Interviewer: How does a binder settle onto a surface where arginines and glutamates lie among hydrophobic side chains? That is the problem at this site on an N-acetyltransferase from an unclassified Streptomyces.

The target sequence is: MIGGMGTSSAPAAGHRPEAATVTTERLLLRSVRTGDVPAVTRLWTDPEVRRHLGGPVAERIVRIRQQRVVGAPGVHAVVRAADGVLLGLVTVEPDARDGETEVSYQFLPEHWGRGYAREAVAAAVEQALESTPGVVAVTQEANVRSRRLLEAVGMIHTASFVEFDAHQVLYRRRR

The starting minibinder, 78 residues long, is: MSVYEEFLAEVDEYPGPDGIRLKKYLRRLAKHRGAEKHIAVLFDLFKNAKTRKNVQDVVFLAKELAEEMERERRRAER

Modelled complex:
Amino acid sequence: MIGGMGTSSAPAAGHRPEAATVTTERLLLRSVRTGDVPAVTRLWTDPEVRRHLGGPVAERIVRIRQQRVVGAPGVHAVVRAADGVLLGLVTVEPDARDGETEVSYQFLPEHWGRGYAREAVAAAVEQALESTPGVVAVTQEANVRSRRLLEAVGMIHTASFVEFDAHQVLYRRRR
Amino acid sequence: MSVYEEFLAEVDEYPGPDGIRLKKYLRRLAKHRGAEKHIAVLFDLFKNAKTRKNVQDVVFLAKELAEEMERERRRAER
Repeated sequence: MIGGMGTSSAPAAGHRPEAATVTTERLLLRSVRTGDVPAVTRLWTDPEVRRHLGGPVAERIVRIRQQRVVGAPGVHAVVRAADGVLLGLVTVEPDARDGETEVSYQFLPEHWGRGYAREAVAAAVEQALESTPGVVAVTQEANVRSRRLLEAVGMIHTASFVEFDAHQVLYRRRR
Repeated sequence: MSVYEEFLAEVDEYPGPDGIRLKKYLRRLAKHRGAEKHIAVLFDLFKNAKTRKNVQDVVFLAKELAEEMERERRRAER
């Protein structure tokens, strides 16, 4: 349900962070593998996941994303350590918004409501802050769950603006 | 104004390097006969973008379409 912005698909500066492995109490954040692609495709096509992200991704675009997602820099598969199930993605993109590092995330609906997204995003933000002075996230104002999550991981609402014909809010956390 | 010209005008208002990249591929596409359908599809996707990732998807699709039409032109010339 939690929407996000950011990507590793743009021609970015050569400073993209590799998807480092991070372990939490219940989760492993790692590079995307080929076996993850079916679950990752669901994140792009499930209408509930995509409600605040522009709706289901078009078929032609899904194929492009599938070709690019395995091993993509800054893109973390979020996996439950106990059973290896893929729960979602967290993306950390350097130089994404006005030169700042941006975090984004998406989780499968059957895994909502268990604190997984908060745990994963907190870990990704902590890791990013080891190498950058600040992290931003942007979400639609209407996306209440995403706003609550960002606040829970210590990010502060610092700006509001209109983008893509929707009211957006920017959250920031500094080292 | 043509769909192509309207699309370029909207891309000019889009901040950041993805707009520059998108214009590059649109110009390459526009050199080919029959590109109008592709340009219309790309414009529809661009107008409906709700995230930066959606715009990046359009950039990569435009690149793929331009390269595909260039390959098809070379085959037709043989």

Designer: It meets the target mainly through its fourth helix and the preceding loop. Nothing here is measured; all structures and binding effects are a model's predictions.

Interviewer: Relative to the start, would D57N+E64F be expected to raise or lower binding?

Designer: Lower it sharply, most likely. On helix 4, binder D57 forms a salt bridge with target R65 and rests against I61, while binder E64 pairs with target R60. The mutations remove both charges, and no reliable pose emerges. Losing the bridges is a plausible cause, though their shares cannot be separated.

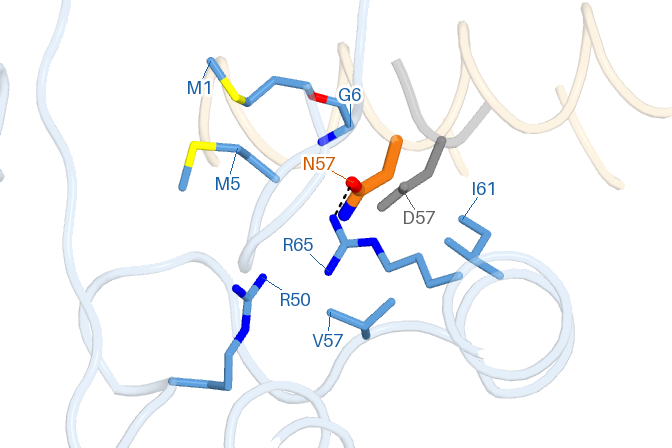
D57N is shown with the old side chain gray, the new one orange, and target residues, including I61 and R65, blue. Only one of the repeated predictions is pictured each time, with dashes for its possible hydrogen bonds; some don't hold up in repeat predictions, and the text doesn't count them.

Interviewer: Does binding survive A49L+K53N+Q56I intact?

Designer: No, it is predicted to weaken greatly. The binder's loop residue A49 touches target F164, and its helix 4 residues K53 and Q56 touch target R65 and T7. The variant cannot be placed with confidence, so contacts don't identify a culprit. The start remains the incumbent.

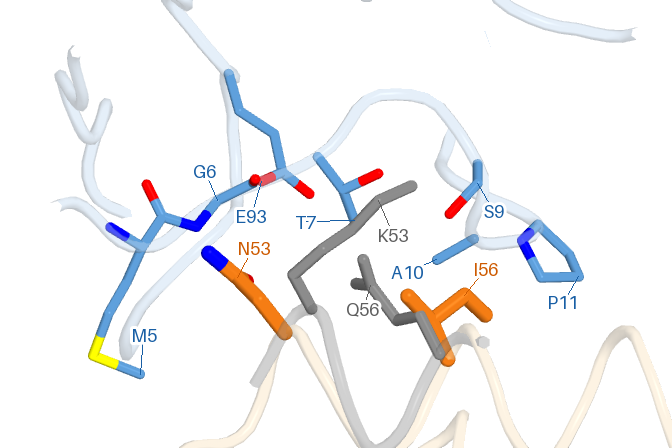
K53N+Q56I is laid onto the earlier pose, near target T7 and E93.

Interviewer: What's the binding verdict on L45F?

Designer: Favorable: stronger predicted binding, and a new incumbent. The leucine on binder helix 3 has no steady partner, whereas phenylalanine lies against target A58 and I61. The larger ring probably reaches a hydrophobic patch that leucine misses.

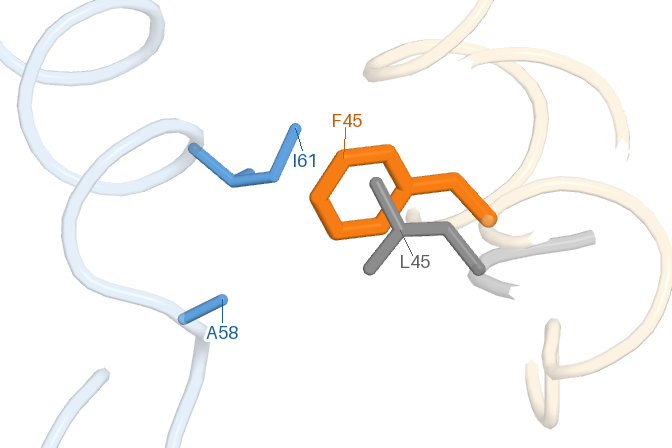
L45F is shown beside target A58 and I61.

Interviewer: Does the K53E+Q56R design bind more tightly than the incumbent?

Designer: Yes, more tightly in the model, so both mutations stay. Binder K53 sits against target R65, positive beside positive; glutamate instead bridges to target R50 and R65. Binder position 56 trades a hydrogen bond with target E93 for a salt bridge. The pose shifts, moving binder R52 from target E93 and E102 to E163 and F164. Better charge matching probably helps, but the credit belongs to the pair.

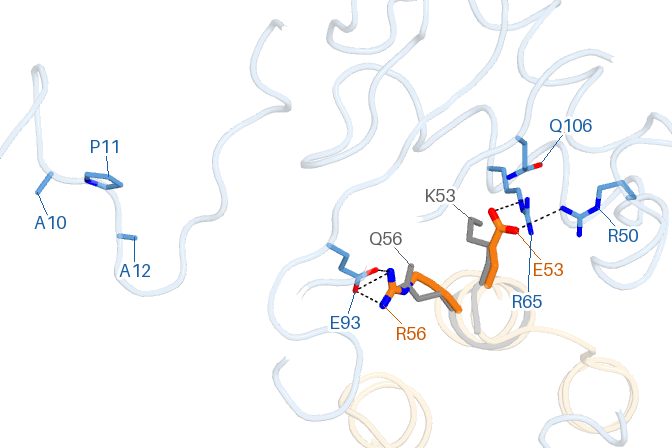
K53E+Q56R appears with target R50, R65 and E93.

Interviewer: Would K50V be expected to raise or lower binding?

Designer: Neither; binding likely stays about the same, so K50 remains. This loop lysine touches target G54. Valine also reaches target L53 as the pose moves, without evident benefit.

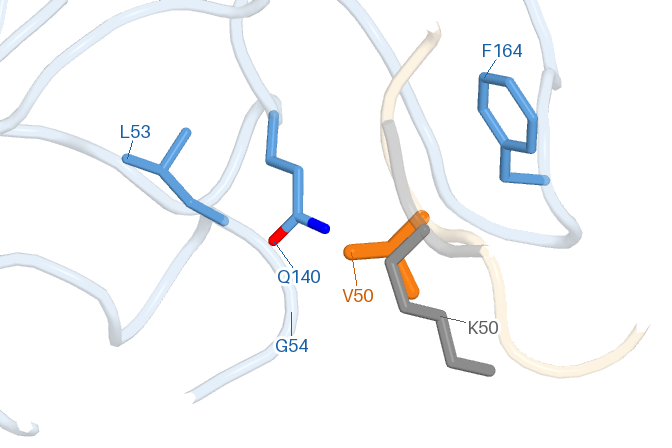
K50V is drawn near target L53 and G54.

Interviewer: Does binding survive K63E intact?

Designer: Yes, and it is predicted to improve, making this the incumbent. The helix 4 lysine has no lasting target contact, but glutamate pairs with target R68, and binder F60 gains contact with target I64. An acid seems to suit this arginine-rich helix of the target.

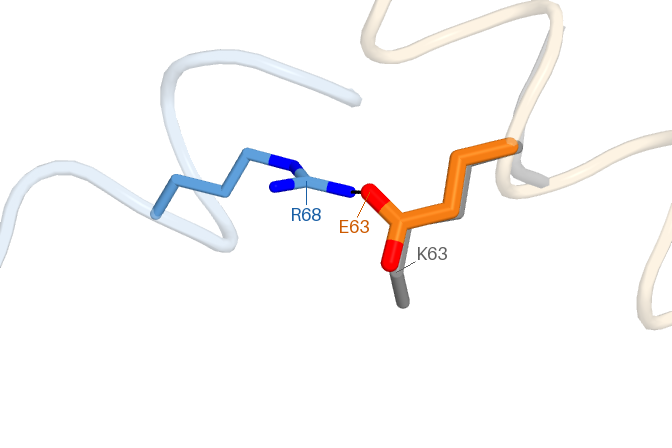
K63E is shown with target R68.

Interviewer: What's the verdict on R52M?

Designer: Unfavorable: much weaker computed binding. On helix 4, binder R52 bridges to target E163 and lies against R97 and F164. Methionine keeps only F164, in an altered pose. The bridge and packing apparently outweigh any repulsion from target R97.

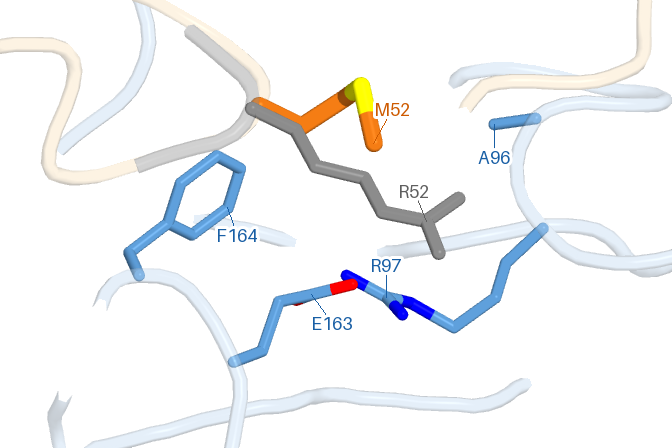
R52M appears among target R97, E163 and F164.

Interviewer: Does L42A+T51N+R78Q bind more tightly than the incumbent?

Designer: Yes, by prediction, and all three carry forward. In the binder's loop, T51 leans on target L53, whereas asparagine hydrogen-bonds to that residue's backbone. The pose adjusts, and binder A49 leaves target F164. Binder positions 42, on helix 3, and 78, at the tail, have no steady target contact before or after. The new bond is the likeliest explanation, but it isn't isolated.

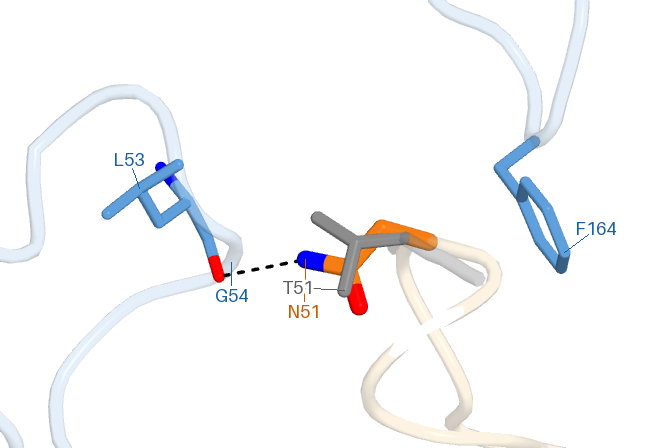
T51N is shown near target L53, G54 and F164.

Interviewer: Should R21N+N51Y+L61E raise or lower binding?

Designer: Lower it severely, most likely. It replaces binder N51, with its backbone bond, and puts a charge where binder L61, on helix 4, meets target I64. Binder R21, on helix 2, has no regular target partner. Without a dependable pose for the variant, the cause stays uncertain.

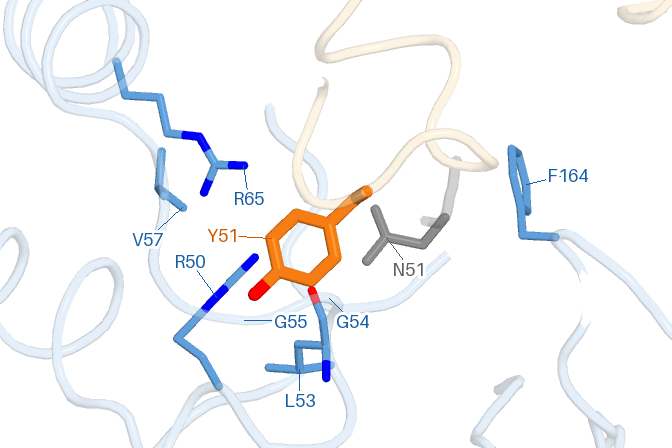
N51Y is overlaid on the earlier pose, near target L53 and G54.

Interviewer: Does binding survive F45I intact?

Designer: No, it weakens in the model. Isoleucine loses the ring's contacts with target A58 and I61. As the binder shifts, its A49 regains target F164 and its R52 loses packing against target E163. Like leucine, isoleucine seems to lack the reach.

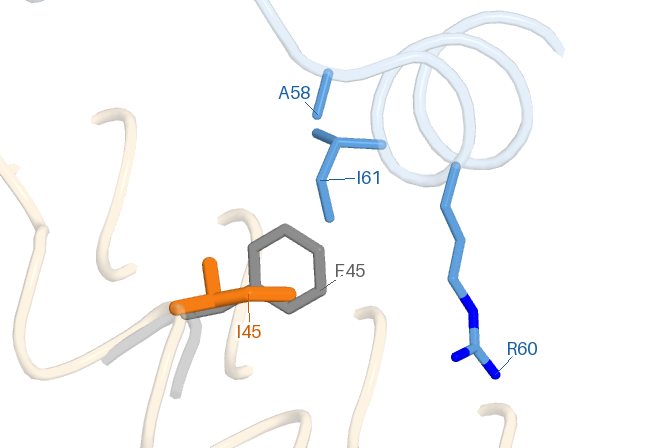
F45I is drawn with target A58, R60 and I61.

Interviewer: What's the binding verdict on R21K+D57G+L61A?

Designer: Unfavorable: far weaker predicted binding. Glycine at binder position 57 loses the bridge to target R65, alanine at 61 only grazes target I64, and binder position 21 stays out of contact. The binder repositions, losing its bond to target L53 and finding others, including to target G55 and E102. These apparently cannot compensate for the trimmed helix face, and glycine may also loosen the helix.

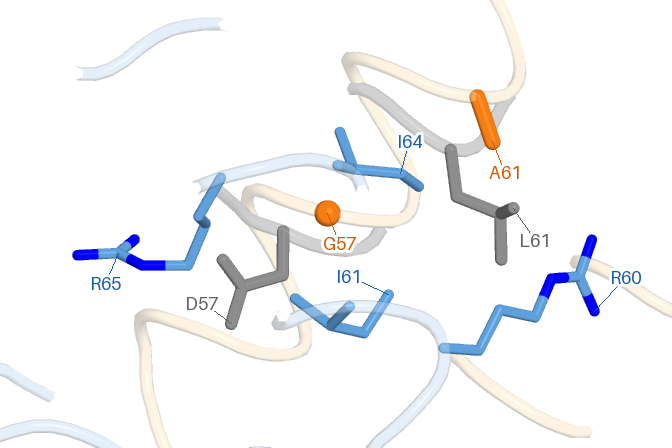
D57G+L61A appears with target I61, I64 and R65.

Interviewer: Does Y14V+L61I bind more tightly than the incumbent?

Designer: No, much less tightly, as computed. The binder's loop residue Y14 rests on target F164, a contact valine loses. Isoleucine at binder position 61 meets target I61 instead of I64. In the shifted pose, binder F45 leaves target A58, although binder E68 gains a bridge to target R60. Either mutation could be responsible.

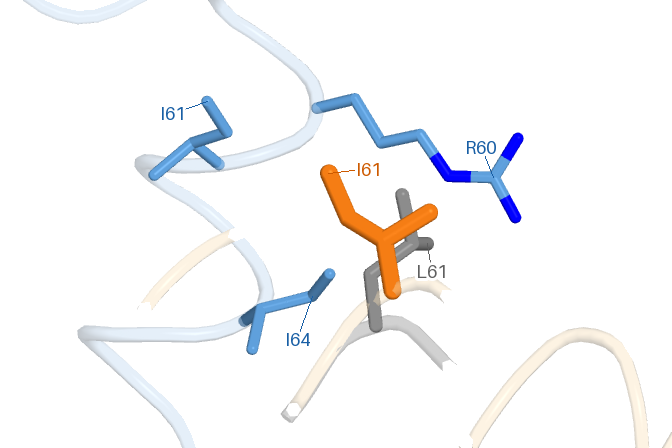
L61I is shown near target R60, I61 and I64.

Interviewer: Would L65D be expected to raise or lower binding?

Designer: Neither, most likely, so the incumbent stands. The helix 4 leucine just brushes target R60, and aspartate forms a salt bridge with it. Binder R52 meanwhile loses packing against target E163, which may offset the gain.

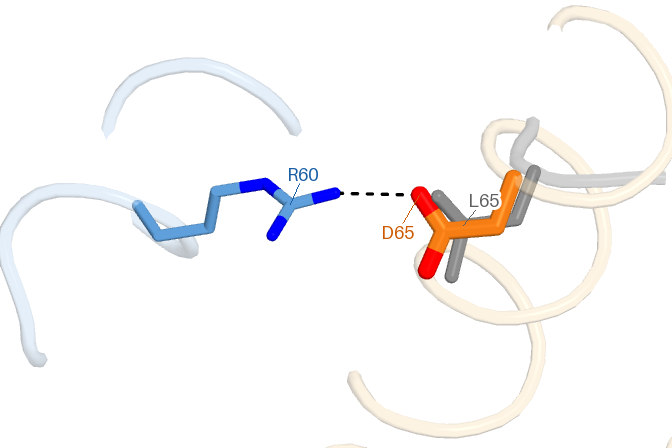
L65D is drawn beside target R60.

Interviewer: Does binding survive K50L+E53S intact?

Designer: No, the predicted loss is large. Serine gives up binder E53's bridges to target R50 and R65. Leucine adds contact with target L53, and the pose changes. Since valine at binder position 50 makes similar contacts harmlessly, suspicion falls on E53S, though leucine is not tested alone.

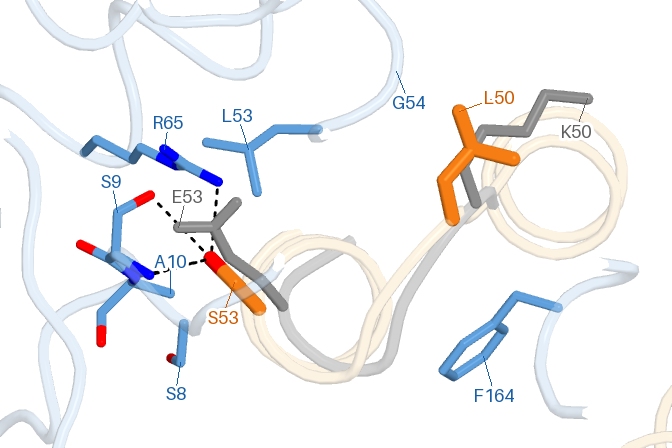
K50L+E53S appears with target L53, G54 and R65.

Interviewer: What's the verdict on N51M+R52M?

Designer: Unfavorable: much weaker modelled binding. The methionines touch target L53 and F164 in a displaced pose, but the bond to the L53 backbone and the bridge to target E163 are gone. R52M is very costly by itself, so this says little about N51M.

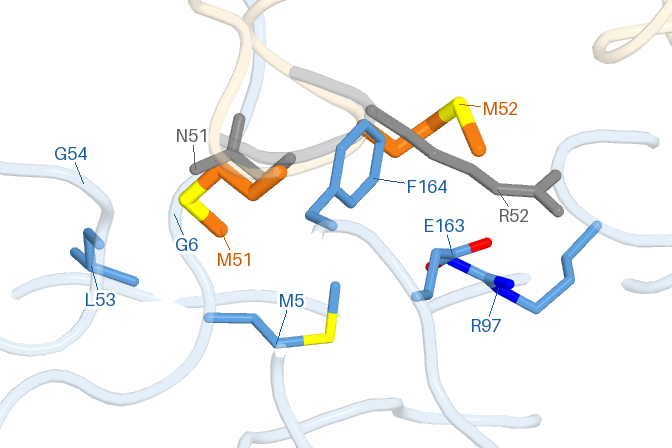
N51M+R52M is shown with target L53, R97, E163 and F164.

Interviewer: Does the design with N51Y alone bind more tightly than the incumbent?

Designer: No, far less tightly, by prediction. Tyrosine hydrogen-bonds to target Q140 and the backbone of target H52, and packs against both and L53. Yet the L53 backbone bond disappears, the pose moves, and binder R52 loses packing against target E163. The bulky ring may gain its contacts at the expense of the overall fit.

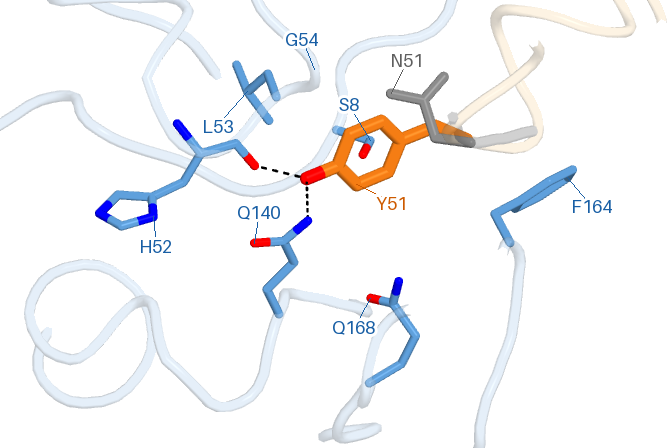
N51Y is drawn among target H52, L53 and Q140.

Interviewer: Which design comes out best overall?

Designer: The one carrying L42A+L45F+T51N+K53E+Q56R+K63E+R78Q. It is predicted to bind far better than the start, with a confidently modelled interface.

Its sequence is: MSVYEEFLAEVDEYPGPDGIRLKKYLRRLAKHRGAEKHIAVAFDFFKNAKNRENVRDVVFLAEELAEEMERERRRAEQ

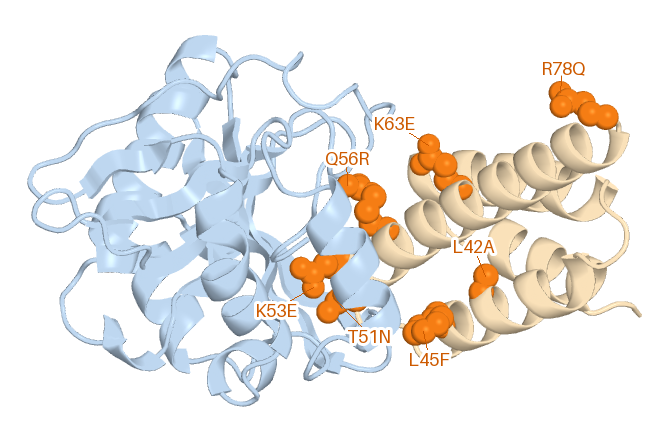
The final complex shows the target in pale blue and the binder in pale orange, with side chains that differ from the start as orange spheres.

Interviewer: So what does this target want from a binder?

Designer: The predictions favor charges matched locally along helix 4. Binder acids E53, D57, E63 and E64 face the target's R50, R65, R68 and R60 as a group, while binder R52 and R56 pair with target E163 and E93. They also favor an aromatic ring at binder position 45, reaching target A58 and I61, and a compact hydrogen-bonding residue at 51 for the target's backbone. Binder Y14 and V55 cover target F164, and binder L61 covers target I64, though none is tested singly.

The predictions argue against stripping those charges, shrinking the packing residues, or putting a bulky ring at binder position 51. An added contact is no guarantee of stronger predicted binding, especially when it displaces an existing one.